User: What chemical problem does this site pose for an antibody?

Reply: The target, a GIY-YIG nuclease family protein from Actinomycetaceae, mixes exposed aromatic side chains with acidic and basic ones. A binder must cover the greasy surfaces while accommodating the charges between them. All structures and outcomes here come from calculation rather than experiment.

User: These are the sequences, numbered sequentially along each chain rather than by an antibody scheme.

Target: MTYSDSTSLGQMNLKYLRFNVSQLKSISALIPERRRGIYILQFFNGEFYVGQAQNVVTRFAQHRHSHTNHHEAWDDIEKLWFMPVPQDLDLTRIENSEIRRFRESGKPLRNRALN

Starting antibody Fv: VH: DVQLQESGPSLVKPSQTLSLTCSVTGDSVSNGDWSWIRKFPGNRLEYMGYVDMFGYIEYNPSLKSRISITRDTSKNQYYLDLNSVTTEDTATYYCANYYRGYWGQGTLVTVSA VL: DIVLTQSPATLSVTPGNSVSLSCRASQSVDRYFHWYQQKSHESPRLLIKAKHKLMSGIPSRFSGSGSGTDFTLSINSVETEDFGMYFCQQTLEFPYTFGGGTKLEIK

The first trial is heavy-chain Asp33Leu + Tyr50Val with light-chain Tyr32Lys. Asp33 pairs with target Arg18 and Lys79, Tyr50 hydrogen-bonds to Arg18, and Tyr32 touches target Val21, Phe44, Glu78 and the Ile77 backbone. True or false: this variant is predicted to outperform the start.

Reply: False, it is predicted to underperform badly. No reliable pose emerges. Losing a charge and two rings together may cost too much, though blame cannot be divided.

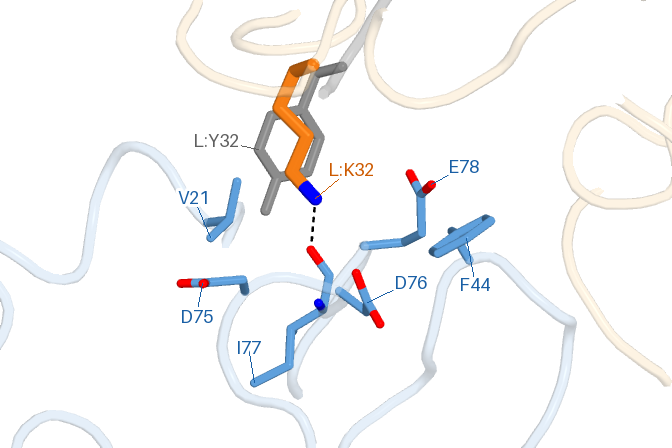
Light-chain Tyr32Lys near target Val21, Phe44 and Glu78, with old side chains gray, new ones orange and target residues blue. Only one of the repeated predictions is pictured each time, with dashes for its possible hydrogen bonds; the description keeps to bonds found in a majority of the models.

User: Light-chain Ala50 touches target Phe44, and Leu92 touches target Ser22. Does Ala50Ile + Leu92Val strengthen or weaken the modelled complex?

Reply: It weakens it. The pose is too uncertain for contacts to explain why.

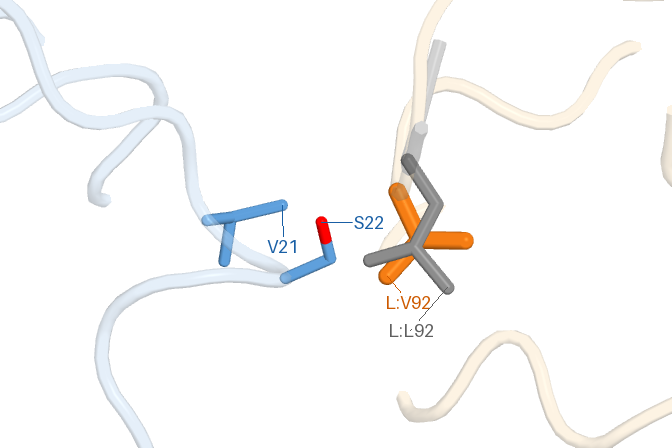
Light-chain Leu92Val beside target Val21 and Ser22.

User: Light-chain Tyr32 and Leu92 sit as described, while Glu93 grazes target Ser22. How does Tyr32His + Leu92Tyr + Glu93Asp affect the computed favourability of binding?

Reply: It goes up, making this the running best. His32 still lies against target Val21, Phe44 and Glu78. Tyr92 covers Val21 and Ser22 with a backbone hydrogen bond to Ser22, which Asp93 also hydrogen-bonds. Fuller coverage of this edge plausibly helps, but no substitution is isolated.

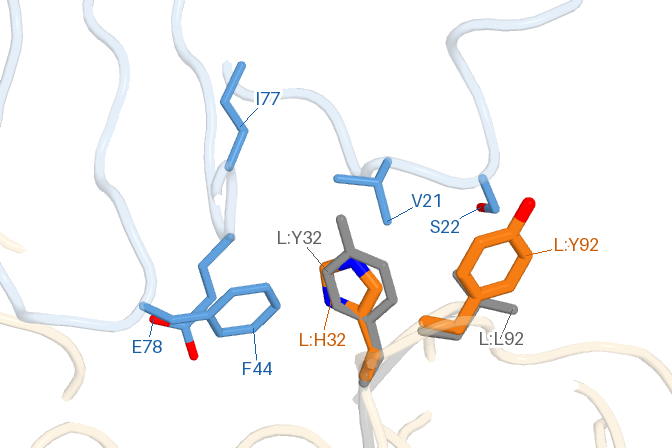
Light-chain Tyr32His + Leu92Tyr with target Val21, Ser22, Phe44 and Glu78.

User: Heavy-chain Phe54 nestles among target Tyr16, Ile40, Trp81 and Phe102, and light-chain Ala50 meets Phe44. Do Phe54Thr and Ala50Ser together reduce the predicted hold?

Reply: Yes, greatly. The binder shifts, Thr54 reaches only target Tyr3 and Trp81, and Ser50 leaves Phe44. Heavy-chain Asp33 loses its salt bridge to target Arg18. Small polar side chains probably suit these greasy surfaces poorly.

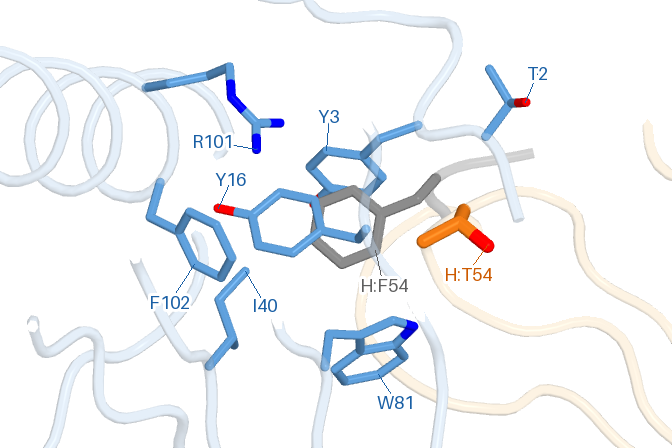
Heavy-chain Phe54Thr near target Tyr3, Tyr16, Ile40, Trp81 and Phe102.

User: Light-chain Arg31 touches target Phe44, hydrogen-bonds to the Asp75 backbone and pairs with Asp76. How does Arg31Thr change predicted affinity?

Reply: It probably lowers it. Thr31 merely rests against Asp75, the pose moves, and heavy-chain contacts with target Arg18 are lost. Arginine's reach and charge seem to steady this particular design.

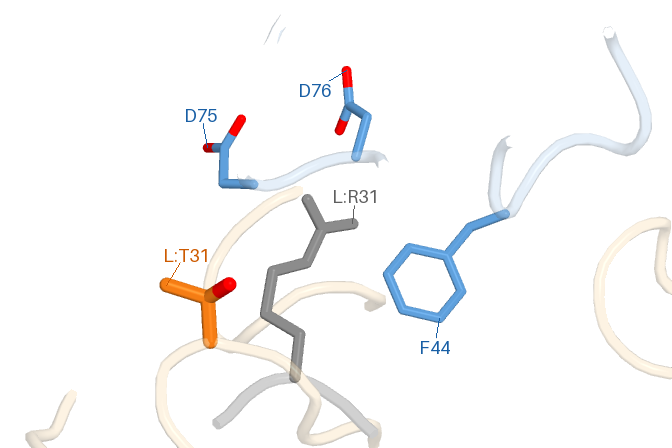
Light-chain Arg31Thr beside target Phe44, Asp75 and Asp76.

User: Heavy-chain Tyr99 lies against target Gly46, and light-chain Phe94 skims target Asn20. With Tyr99Phe and Phe94Tyr, does the modelled binder hold on more tightly?

Reply: Seemingly not; its grip loosens. Both new rings make only glancing contact. Target Arg18 exchanges heavy-chain Asp33 for Glu58 as its partner, perhaps a poor trade.

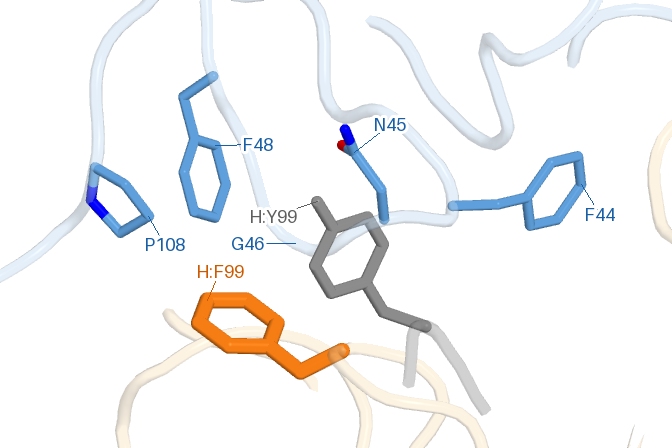
Heavy-chain Tyr99Phe near target Phe44, Asn45 and Gly46, with the old binder overlaid on the new pose.

User: Consider heavy-chain Phe54Leu + Tyr98Val with light-chain Phe94Tyr. Phe54 occupies the aromatic patch, Tyr98 touches target Lys79 and hydrogen-bonds to Glu78, and Phe94 skims Asn20. True or false: this is predicted to outperform the running best.

Reply: False, it is predicted to underperform. Leu54 keeps the same neighbours and Tyr94 stays marginal, but Val98 has no lasting contact and the pose shifts. The missing bond to Glu78 may contribute.

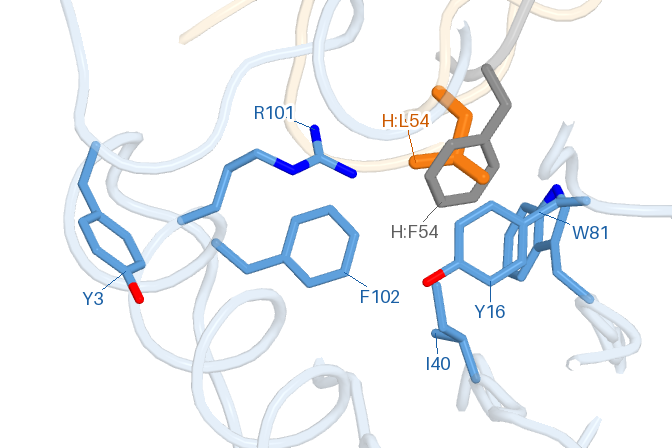
Heavy-chain Phe54Leu among target Tyr16, Ile40, Trp81 and Phe102.

User: Given light-chain Phe94's faint contact with target Asn20, does Phe94Leu alone strengthen or weaken the predicted complex?

Reply: It weakens it. Leu94 brushes Asn20 just as lightly, so the contacts offer no explanation.

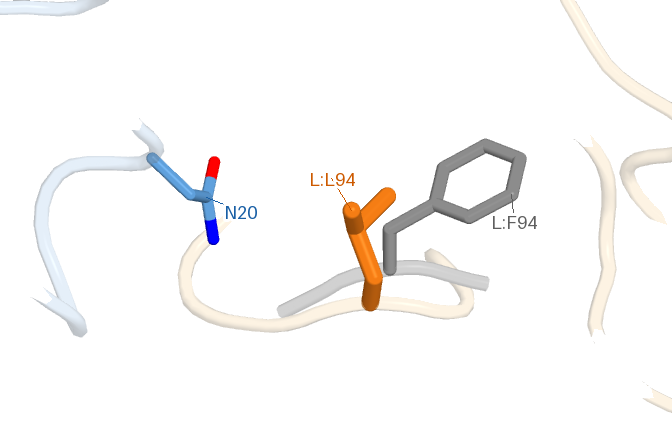
Light-chain Phe94Leu beside target Asn20.

User: Heavy-chain Phe54 covers the aromatic patch, Tyr56 leans on target Arg18, and light-chain Arg31 pairs with target Asp76. How do Phe54His, Tyr56Thr and Arg31Ile together affect the computed favourability of binding?

Reply: It goes down sharply. In a shifted pose, His54 loses target Ile40 and Phe102, Thr56 hardly reaches Arg18, and Ile31 touches only Asp75. Losses at several anchors probably add up.

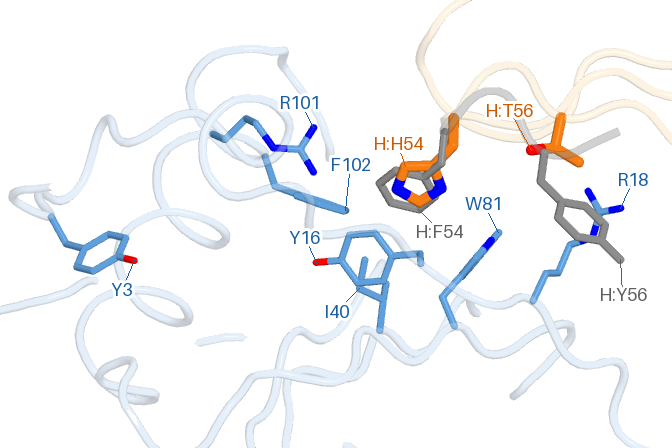
Heavy-chain Phe54His + Tyr56Thr near target Tyr16, Arg18, Ile40, Trp81 and Phe102.

User: Heavy-chain Met53 fits against target Phe48, Trp81 and Phe102. Does Met53Tyr reduce the predicted hold?

Reply: Yes, severely. Tyr53 keeps Phe48 but trades Trp81 and Phe102 for Gln42 and Lys107, while several heavy-chain contacts with target Arg18 vanish. A rigid ring apparently cannot settle where flexible methionine does.

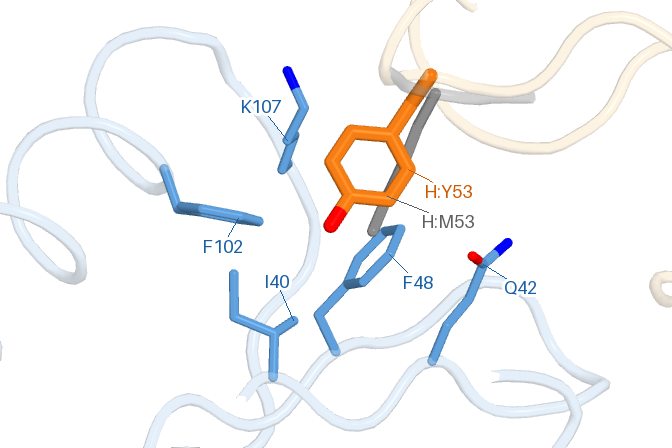
Heavy-chain Met53Tyr near target Gln42, Phe48, Phe102 and Lys107, with the old binder overlaid on the new pose.

User: Light-chain Asp30 and Lys53 make no persistent target contact. How does Asp30Arg + Lys53Met change predicted affinity?

Reply: It probably raises it, and this becomes the running best. Arg30 pairs with target Asp75, Met53 lies against Phe44 and Asn45, and light-chain Tyr96 gains hydrogen bonds to target Arg18 and Asn20. Matching charge and added hydrophobic cover could each help.

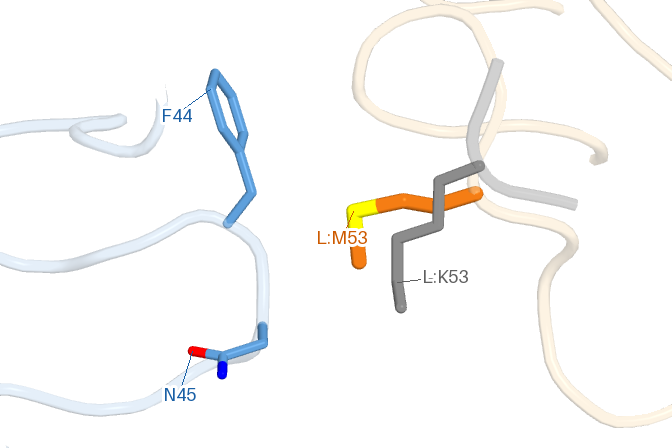
Light-chain Lys53Met beside target Phe44 and Asn45.

User: Heavy-chain Phe54 sits in its patch, light-chain Arg31 meets target Phe44 and Asp76, and light-chain Tyr92 covers target Val21 and Ser22. With Phe54Pro, Arg31Ser and Tyr92Leu, is the modelled hold tighter?

Reply: Seemingly not; it slackens. Pro54 loses Phe102, Ser31 loses Asp76, and Leu92 loses Val21 and the bond to Ser22. Salt bridges to target Arg18 also disappear. The smaller side chains likely reach too little.

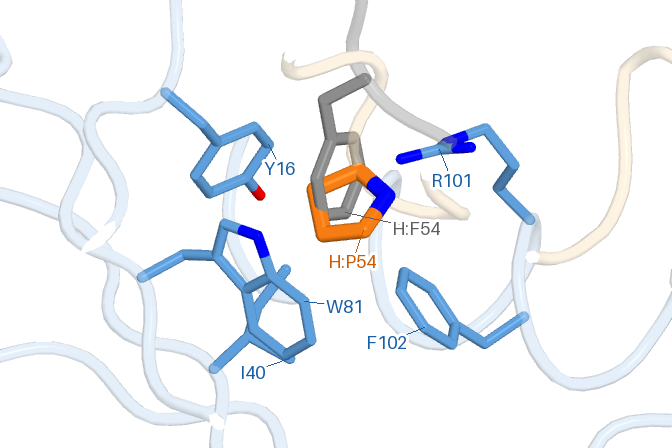
Heavy-chain Phe54Pro among target Tyr16, Ile40, Trp81 and Phe102.

User: Heavy-chain Tyr99 now rests against target Gln42. True or false: Tyr99Asp is predicted to outperform the running best.

Reply: True, and it is carried forward. Asp99 forms a salt bridge with target Lys79. That attraction seems to outweigh repulsion from nearby Glu78 and some contacts lost elsewhere.

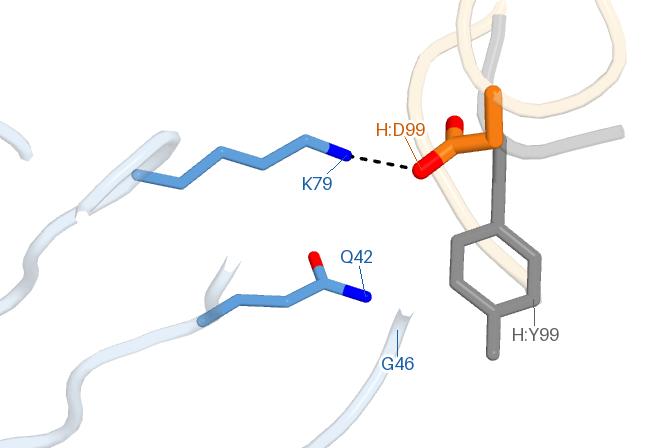
Heavy-chain Tyr99Asp near target Gln42, Gly46 and Lys79.

User: Heavy-chain Tyr56 leans on target Arg18, and light-chain Arg31 meets target Phe44, Asp75 and Asp76. Do Tyr56Asn and Arg31Thr together strengthen or weaken the predicted complex?

Reply: Neither, so the running best stands. Asn56 keeps Arg18 and hydrogen-bonds to the target's Tyr16 backbone, while Thr31 bonds to the Asp75 backbone. These may offset the lost Asp76 salt bridge.

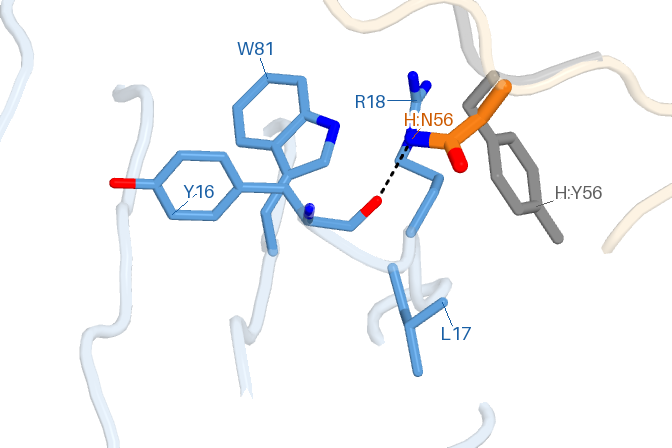
Heavy-chain Tyr56Asn beside target Tyr16 and Arg18.

User: Heavy-chain Asn31 just brushes target Lys107, and light-chain Arg31 pairs with target Asp76. How do Asn31Ala and Arg31Thr together affect the computed favourability of binding?

Reply: It is essentially unaffected, and neither is kept. Ala31 has no steady contact, Thr31 again bonds to Asp75, and light-chain Arg30 gains target Glu72. Arg31Thr hurt earlier, so Arg30 may now be compensating.

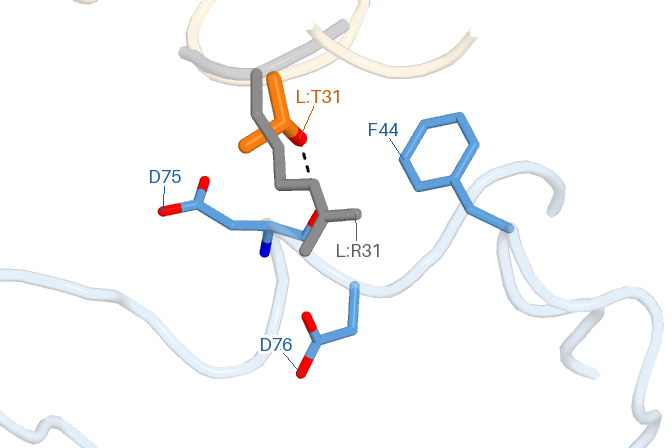
Light-chain Arg31Thr near target Phe44, Asp75 and Asp76.

User: With heavy-chain Asn31 brushing target Lys107 and Tyr56 against target Arg18, does Asn31Asp + Tyr56Asn reduce the predicted hold?

Reply: No, it stays about the same, and the running best remains. Asp31 pairs with Lys107, and Asn56 again meets Arg18 and the Tyr16 backbone. An exposed salt bridge may barely repay the cost of displacing water.

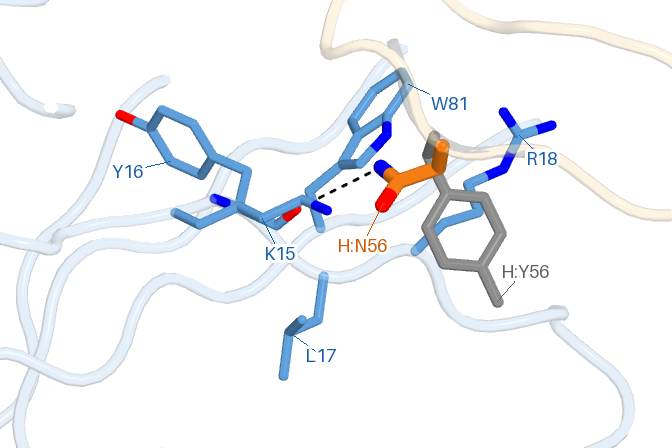
Heavy-chain Tyr56Asn with target Tyr16, Arg18 and Trp81.

User: Which design is best overall?

Reply: The one carrying light-chain Asp30Arg + Tyr32His + Lys53Met + Leu92Tyr + Glu93Asp and heavy-chain Tyr99Asp. It is predicted to bind far better than the start, with a confidently modelled interface.

Final design: VH: DVQLQESGPSLVKPSQTLSLTCSVTGDSVSNGDWSWIRKFPGNRLEYMGYVDMFGYIEYNPSLKSRISITRDTSKNQYYLDLNSVTTEDTATYYCANYDRGYWGQGTLVTVSA VL: DIVLTQSPATLSVTPGNSVSLSCRASQSVRRHFHWYQQKSHESPRLLIKAKHMLMSGIPSRFSGSGSGTDFTLSINSVETEDFGMYFCQQTYDFPYTFGGGTKLEIK

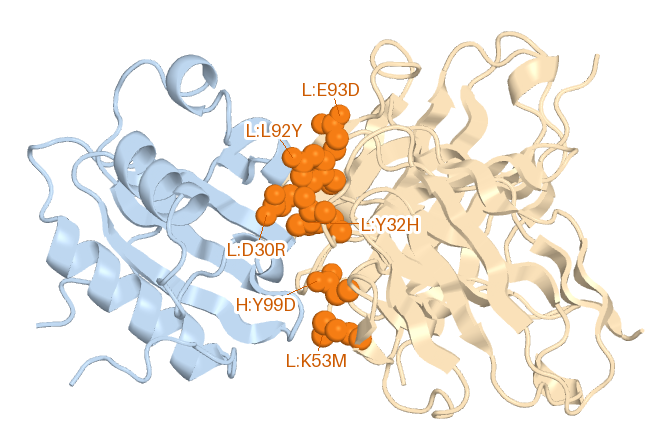
The final complex, with the target pale blue, the binder pale orange and side chains that differ from the start as orange spheres.

User: What does this target want from a binder?

Reply: The predictions favor flexible methionine at heavy-chain 53 and phenylalanine at 54 against the target's Trp81 and Phe102 patch. Target Arg18 and Lys79 suit acidic partners, here heavy-chain Asp33, Asp52 and Asp99, with Tyr50 supporting Arg18 and Tyr98 bonding to target Glu78.

On the light chain, they favor positive charge at 30, 31 and 49, facing target Asp75, Asp76 and Glu78. His32, Ala50 and Met53 cover target Phe44, while Tyr92 and Asp93 engage Ser22. Heavy-chain 31 and 56 appear more tolerant, as does light-chain 31 in the later designs.

They disfavor tyrosine at heavy-chain 53 and leucine at light-chain 94. Every combination replacing heavy-chain Phe54 also fares worse, and losing the salt bridge between heavy-chain Asp33 and target Arg18 repeatedly accompanies weaker predicted binding.